Engineer: The target is bacterial ribosome-binding factor A, with this sequence: MPSKLRLTKIGDRFRQELSEMLVKQEIHDPRLFGVTITEVKVDRELAFASIYVSALEGNTRSKEILKGFESASSFIRKILSERIELRSFPRLRFFWDPTPERVDRIEKLFSQIQQQESDEKPTAESNKENKIDE

The starting antibody Fv, numbered sequentially along each chain, is: VH: EVKLEESGAELVRPGASVTLSCAASGYDFTDSILHWVKQPPVGGLEWIGTLFVLSGLQAYNQNFKGRATLTADKSSSTAYMELRSLTSEDSAVYYCTRLVINSSAGGSHTYLAYWGQGTSVTVSS VL: DIQMTQSPSSLSASLGGKVTITCQSSQDINKYLGWYQHKPGKGPRLLIHYASKLEPDIPSRFSGSGSGRDYSFSISNLEPEDTATYYCLQLKSLPYTFGAGTKLELK

The predicted pose of the binder on its target:
Amino acid sequence: MPSKLRLTKIGDRFRQELSEMLVKQEIHDPRLFGVTITEVKVDRELAFASIYVSALEGNTRSKEILKGFESASSFIRKILSERIELRSFPRLRFFWDPTPERVDRIEKLFSQIQQQESDEKPTAESNKENKIDE
Amino acid sequence: EVKLEESGAELVRPGASVTLSCAASGYDFTDSILHWVKQPPVGGLEWIGTLFVLSGLQAYNQNFKGRATLTADKSSSTAYMELRSLTSEDSAVYYCTRLVINSSAGGSHTYLAYWGQGTSVTVSS
Amino acid sequence: DIQMTQSPSSLSASLGGKVTITCQSSQDINKYLGWYQHKPGKGPRLLIHYASKLEPDIPSRFSGSGSGRDYSFSISNLEPEDTATYYCLQLKSLPYTFGAGTKLELK
Repeated sequence: MPSKLRLTKIGDRFRQELSEMLVKQEIHDPRLFGVTITEVKVDRELAFASIYVSALEGNTRSKEILKGFESASSFIRKILSERIELRSFPRLRFFWDPTPERVDRIEKLFSQIQQQESDEKPTAESNKENKIDE
Repeated sequence: EVKLEESGAELVRPGASVTLSCAASGYDFTDSILHWVKQPPVGGLEWIGTLFVLSGLQAYNQNFKGRATLTADKSSSTAYMELRSLTSEDSAVYYCTRLVINSSAGGSHTYLAYWGQGTSVTVSS
Repeated sequence: DIQMTQSPSSLSASLGGKVTITCQSSQDINKYLGWYQHKPGKGPRLLIHYASKLEPDIPSRFSGSGSGRDYSFSISNLEPEDTATYYCLQLKSLPYTFGAGTKLELK
């Protein structure tokens, strides 16, 4: 039975590897764009890994994001099992984390979202009567 | 059977706006991700933007920023694109298309498998 | 933005022959690339996704390969219905970008 400290280190390793998969787009699912892994808790039996996720848009995207993770769950588990050696590999469960994001992660995610979407401030200002530019 | 049925041809004047529709059937529209694509009379295909129907999240090509708006009506399973401040450069066929997301232990892939027939827009004075 | 360079711009080929079309991306797209057939009056038709995976109901005479930045698409045993314009499309990142297209005409 792993110690509490060892379980915490295993959870941190899961978070690091899954975060890297998201940044590198190893999961080809746009529903997961801009998602942050906030915490991973692994139970003592190594039966389940509880993965907590958030996004800048808040609860508006939570259902969409969780559907993306559930759809990709088998793929994610396979990749993580190839990168993290455990005596038995846990099943994955995904949960929404309503906790606010940290400033640096918020800035990073917000920048990516703005690249994918029209920025409302410039769009709104230029869009109101953009008729002159014909 | 998955189908995307687009609205009919449009003839519009420069400076006007047009709203194109894309009626979806044969799948769960509320969980879908839709894209709009432009085909000018000369040249290749150009992506306009993406709508995540469930969340309402939008992304746009910089070339259409400020002139295009993507929306959906979940109750009618219909997506819309409004294109404003039209010029002759906007004369084209416009397609809607649905993204398919397929993930399994063997891989994670997405692709644009379902396309509408296209809507012809002609901008002339 | 990821640029897609598609070659050639047009092809003329004989029935029963073979053609090859290429696309090169400006950066690694990890096989997140599709090949499409487009005929006048119809929407584009997906033939191949993930660089090499043939769609259901598409004949095996269509094929795709490649990785990284270099991708190929081939049609063997050409038939009259293969007259069309063919496009590659990268789906690695937004904005999604198409190759310029290849117009195929059979003699």

Analyst: All structures and binding effects here are model predictions, not experimental findings.

Engineer: What does heavy-chain S108V, in CDR-H3, do?

Analyst: It is predicted to boost binding. The serine lies against target I27 and F75 and hydrogen-bonds to the backbone of H28. Valine gives up that bond, keeps I27 and F75, and adds contact with H28 and A72. A branched hydrocarbon probably suits this largely nonpolar patch better than a hydroxyl does. Nearby, heavy-chain S103 trades contact with target A72 for a hydrogen bond to S71, and heavy-chain I101 leaves target P30. The valine is carried forward.

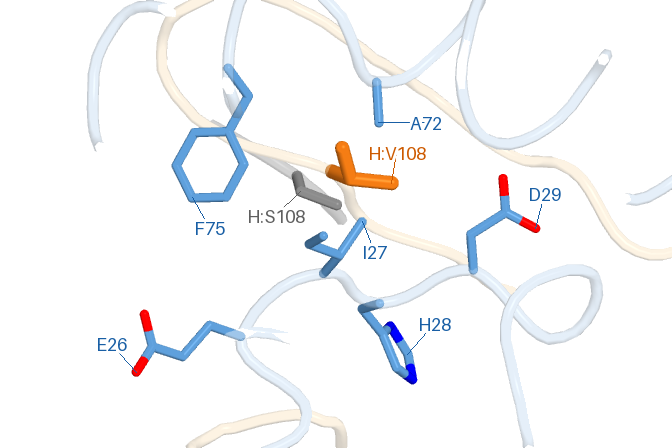
Heavy-chain S108V, with the old side chain in gray, the new one in orange, and target residues including I27, H28, A72 and F75 in blue. In every panel, a dashed line is a polar contact in that particular model; a bond that most other predictions lack is treated as absent in the text.

Engineer: What about heavy-chain L54Y, in CDR-H2?

Analyst: The modelled interface deteriorates. Leucine rests along a target helix, touching K63, E64 and K67, whereas tyrosine reaches only K63. The rigid ring may fit less well against the hydrocarbon stems of those charged side chains. Despite small gains in CDR-H3, hydrogen bonds to target H28 and Q25 are also lost, so leucine stays.

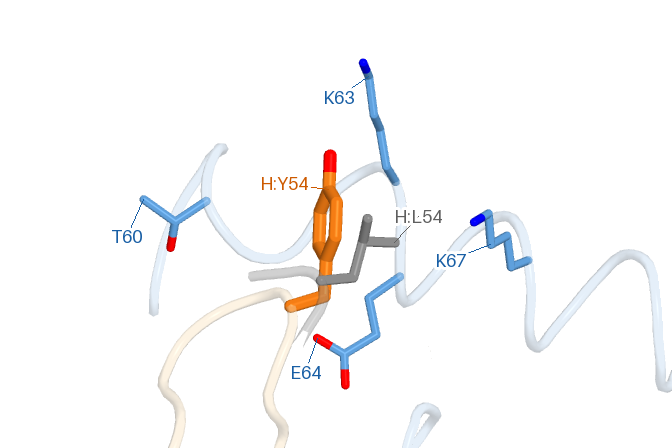
Heavy-chain L54Y beside target T60, K63, E64 and K67.

Engineer: And heavy-chain T110R, in CDR-H3?

Analyst: That is computed to be strongly unfavorable. Threonine sits against target H28 and hydrogen-bonds to it through both backbone and side chain. With arginine, the antibody has no reliable placement, so there are no new contacts to read. A long, charged side chain plausibly cannot fit where the compact threonine does.

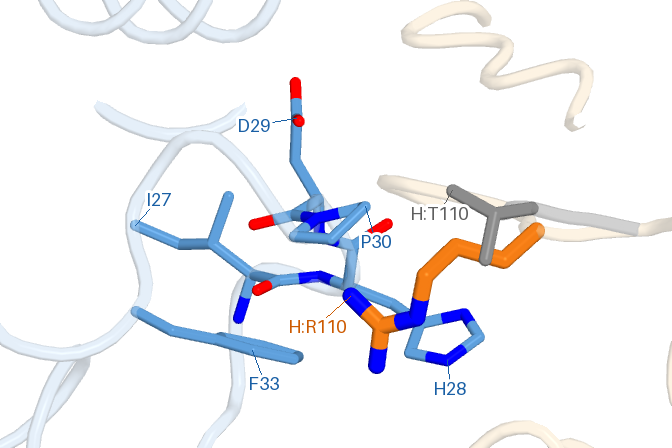
Heavy-chain T110R laid onto the earlier design's pose, near target H28, D29 and P30.

Engineer: How does light-chain L94Q fare?

Analyst: It outperforms the best design so far in silico and is kept. Neither leucine nor glutamine at this CDR-L3 position makes lasting contact with the target, so the contacts don't explain the gain.

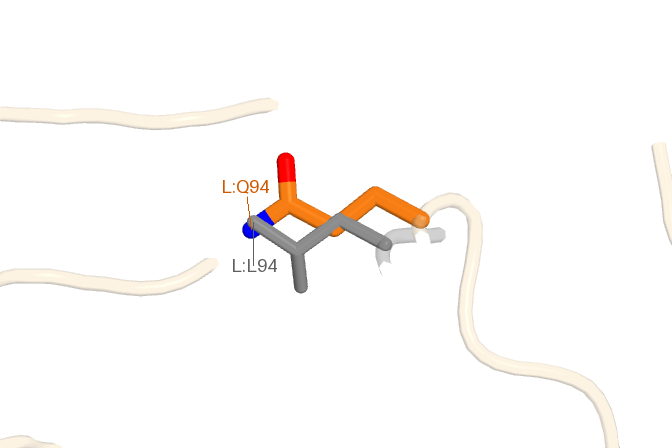
Light-chain L94Q, with no target residue close enough to be drawn.

Engineer: Back in CDR-H2, what happens with heavy-chain S55D?

Analyst: It is predicted to diminish binding sharply. Serine touches target R61 and hydrogen-bonds to E64 through both its backbone and its hydroxyl. The aspartate variant yields no trustworthy pose. Its likely problem is that it replaces a hydrogen-bond donor with a negative charge right beside a glutamate.

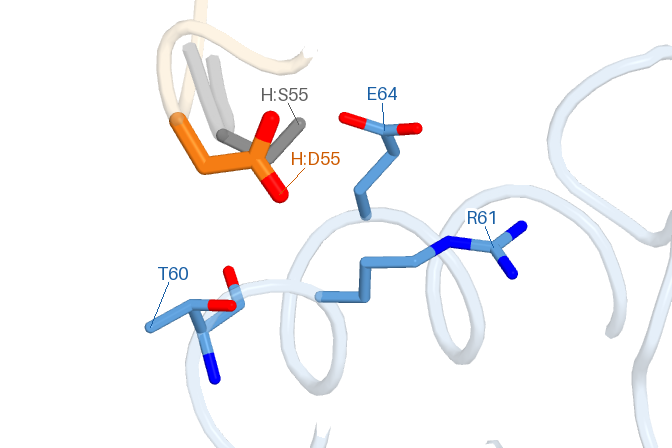
Heavy-chain S55D laid onto the earlier design's pose, near target T60, R61 and E64.

Engineer: Suppose the step is heavy-chain L54Q+S55A+H109S.

Analyst: The modelled interface deteriorates badly, and the antibody lands in a different pose. Position 54 leaves target K63, E64 and K67 for target L56. Alanine at 55 has no hydroxyl and holds neither R61 nor E64, while position 109 in CDR-H3 loses its faint touch on target H28. Weakening the CDR-H2 grip could explain the move, but no single swap can be blamed.

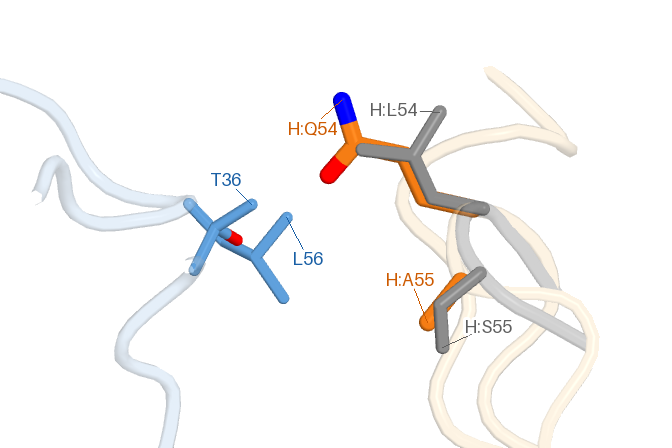
Heavy-chain L54Q+S55A near target T36 and L56, with the old binder laid onto the new pose.

Engineer: What about heavy-chain L54Q+I101K together with light-chain K92Y?

Analyst: This step underperforms by a wide margin in silico. Beforehand, heavy-chain L54 lies along the target helix, heavy-chain I101 touches target D29 and R31, and light-chain K92 holds target Q25 by contact and a backbone hydrogen bond. Afterward, no dependable pose emerges. Two hydrophobic side chains turn polar, and the new lysine might be repelled by R31, but the effects cannot be separated.

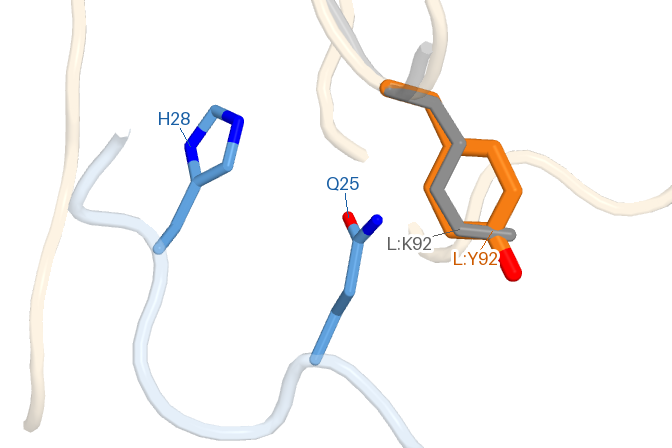
Light-chain K92Y laid onto the earlier design's pose, near target Q25 and H28.

Engineer: What does heavy-chain V108A do?

Analyst: It is computed to be unfavorable. In the best design so far, valine touches target I27, H28, D29, A72 and F75. Alanine keeps I27 and makes a backbone-to-backbone hydrogen bond with H28, but no longer reaches the helix bearing A72 and F75. Together with the serine comparison, this suggests the site rewards enough nonpolar bulk to bridge loop and helix. Valine remains.

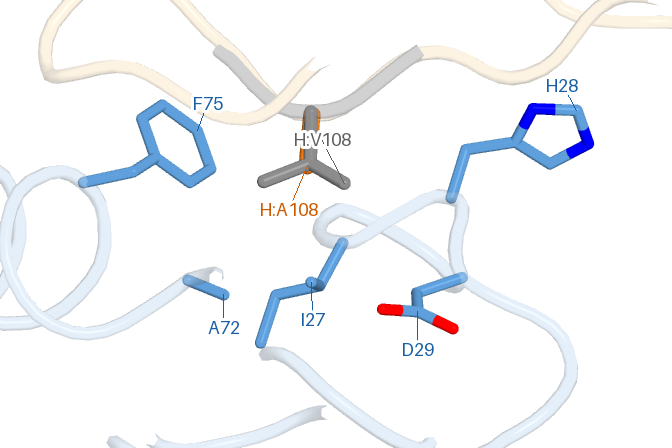
Heavy-chain V108A among target I27, H28, D29, A72 and F75.

Engineer: And light-chain K92R, in CDR-L3?

Analyst: Predicted binding is essentially unchanged. Arginine still lies against target Q25, though the backbone hydrogen bond drops out. Both side chains are long and positive, which may make them interchangeable here. Lysine is retained.

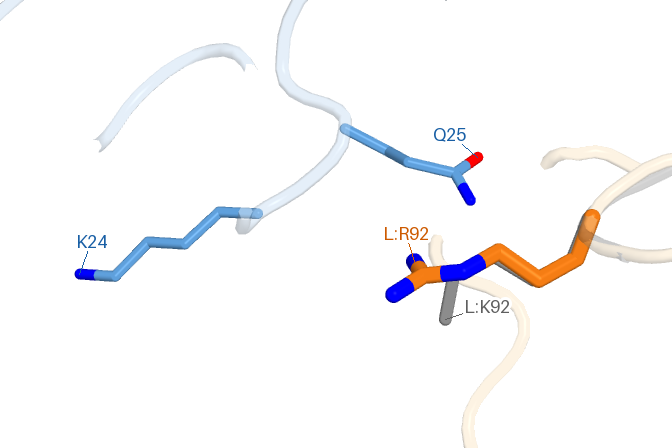
Light-chain K92R beside target K24 and Q25.

Engineer: How about heavy-chain N102Y+Y111G with light-chain S93N?

Analyst: The modelled interface improves, and all three swaps are carried forward. The two CDR-H3 positions have no persistent target contact before or after, while the light-chain asparagine newly grazes target Q25. Elsewhere, heavy-chain I33 gains contact with target P30, and light-chain Y32 with Q25. Heavy-chain I101 loses target R31, and heavy-chain T110 loses its backbone bond to H28. The loops may settle differently, but these mixed changes don't clearly explain the gain, and the credit belongs to the set.

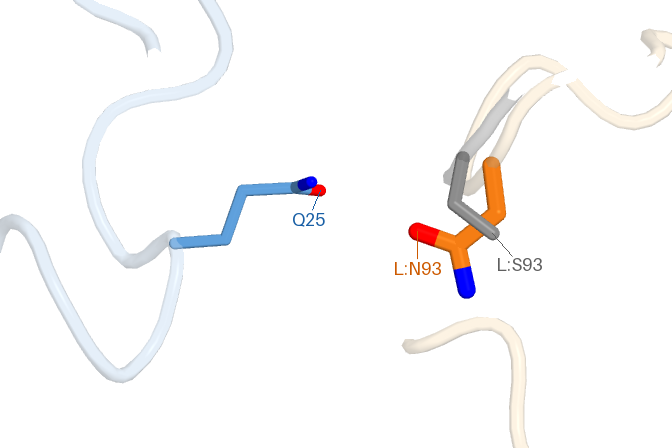
Light-chain S93N next to target Q25.

Engineer: What comes of heavy-chain L99Y+G106L plus light-chain L91P?

Analyst: The combination is predicted to diminish binding. In CDR-H3, tyrosine at 99 touches target P30 as leucine did, and leucine at 106 skims target F75 and K78, where glycine skimmed only F75. The CDR-L3 proline keeps the backbone bond to target H28 and adds contact with it. Other contacts around P30 and Q25 come and go. Proline and the loss of a glycine could strain the loops, but the contacts single out no cause, and the set is dropped.

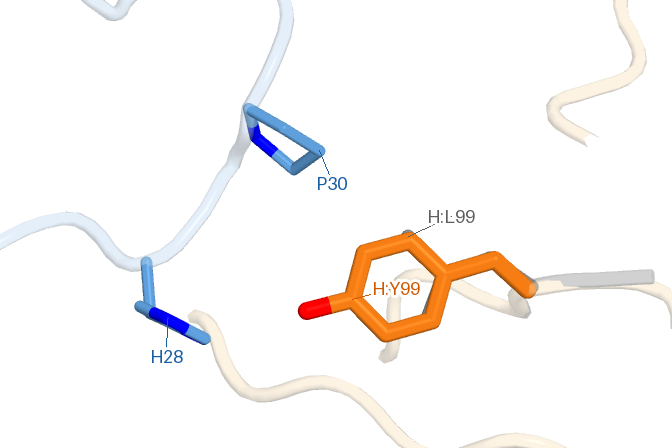
Heavy-chain L99Y near target H28 and P30.

Engineer: What about heavy-chain F52M, in CDR-H2?

Analyst: It performs about the same in silico. Phenylalanine covers target P30, R31 and E64. Methionine keeps P30 and E64 but misses R31, and light-chain K92 slips off target Q25. A sizeable hydrophobic side chain seems sufficient, with or without a ring. Phenylalanine stays.

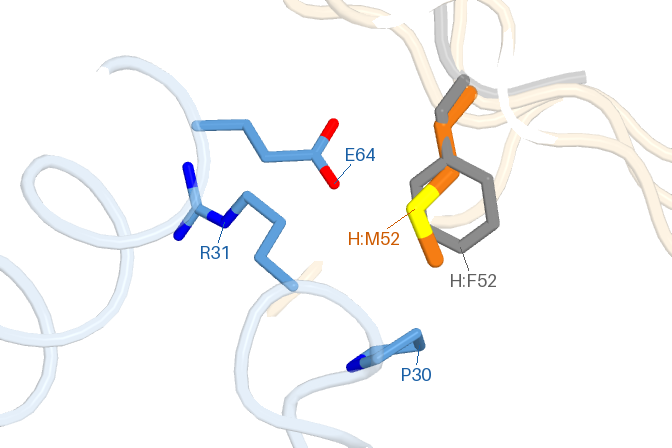
Heavy-chain F52M against target P30, R31 and E64.

Engineer: And light-chain Y96F, in CDR-L3?

Analyst: That is computed to be neutral. Tyrosine only brushes target F33, and phenylalanine makes no lasting contact. The hydroxyl apparently contributes little, and the swap is not adopted.

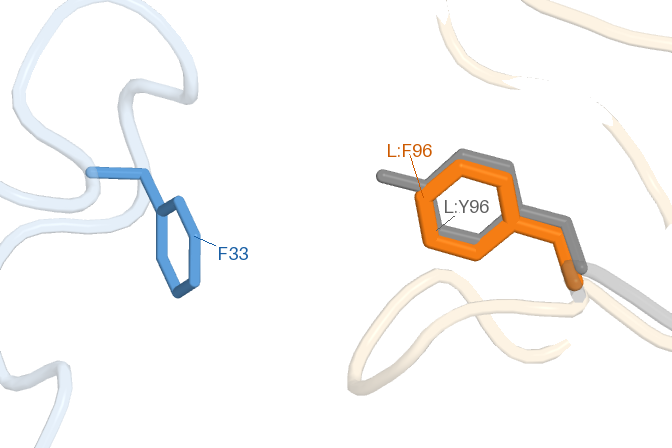
Light-chain Y96F near target F33.

Engineer: What does heavy-chain G107P do in CDR-H3?

Analyst: It underperforms the best design so far in silico. Proline makes fuller contact with target F75, which glycine only grazes. However, heavy-chain T110 loses its hydrogen bond and contact with target H28, and light-chain Y32 loses some contact with Q25. New light-chain bonds to H28 and Q25 evidently don't compensate. The rigid proline may reshape the loop and pull T110 away, so glycine stays.

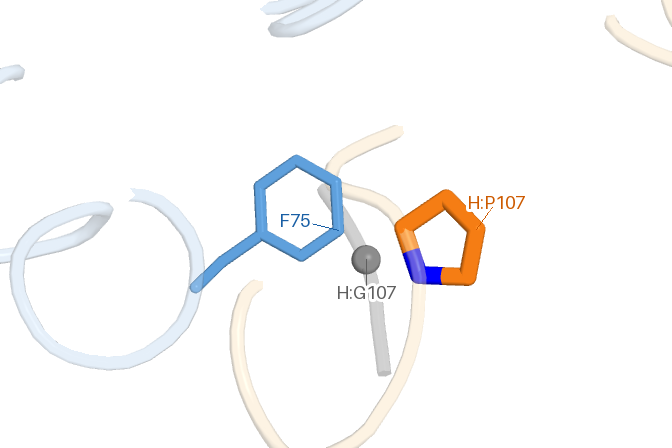
Heavy-chain G107P beside target F75.

Engineer: Which design comes out best overall?

Analyst: The one with heavy-chain N102Y+S108V+Y111G and light-chain S93N+L94Q. It far outperforms the starting design in silico, and its interface is predicted with confidence.

Its sequence is: VH: EVKLEESGAELVRPGASVTLSCAASGYDFTDSILHWVKQPPVGGLEWIGTLFVLSGLQAYNQNFKGRATLTADKSSSTAYMELRSLTSEDSAVYYCTRLVIYSSAGGVHTGLAYWGQGTSVTVSS VL: DIQMTQSPSSLSASLGGKVTITCQSSQDINKYLGWYQHKPGKGPRLLIHYASKLEPDIPSRFSGSGSGRDYSFSISNLEPEDTATYYCLQLKNQPYTFGAGTKLELK

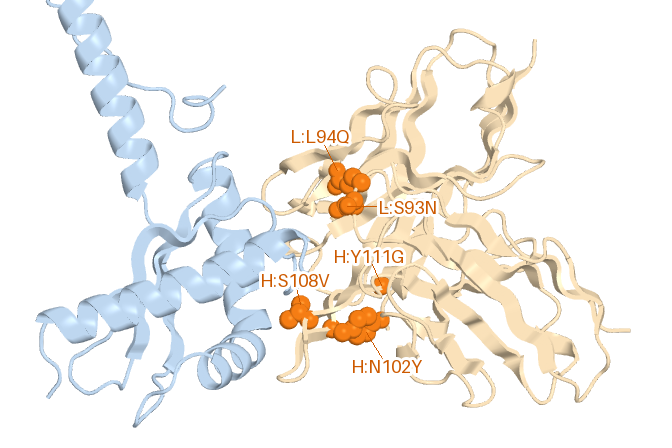
The whole final complex, with the target in pale blue, the binder in pale orange, and side chains that differ from the start as orange spheres.

Engineer: So what does this target want from a binder?

Analyst: The predictions favor a close fit around the target loop from Q25 to D29. Heavy-chain 108 does best with a branched nonpolar side chain, valine, linking target I27 to A72 and F75. Target H28 is held by the compact, hydrogen-bonding heavy-chain T110, along with light-chain Y32 and the backbone of light-chain L91. Beside target Q25, light-chain 92 accepts lysine or arginine.

On the neighboring helices, the models favor leucine at heavy-chain 54 along target K63, E64 and K67, and a small hydrogen-bond donor, serine, at heavy-chain 55 for E64. Heavy-chain 52 takes phenylalanine or methionine over target P30. Heavy-chain D31 keeps a salt bridge to target K67, though it was never varied.

The swaps to avoid, by these predictions, are all on the heavy chain: aspartate at 55, arginine at 110, tyrosine at 54, alanine at 108 and proline at 107. Positions with little direct contact also deserve attention, since light-chain L94Q is computed to be favorable without any steady hold on the target.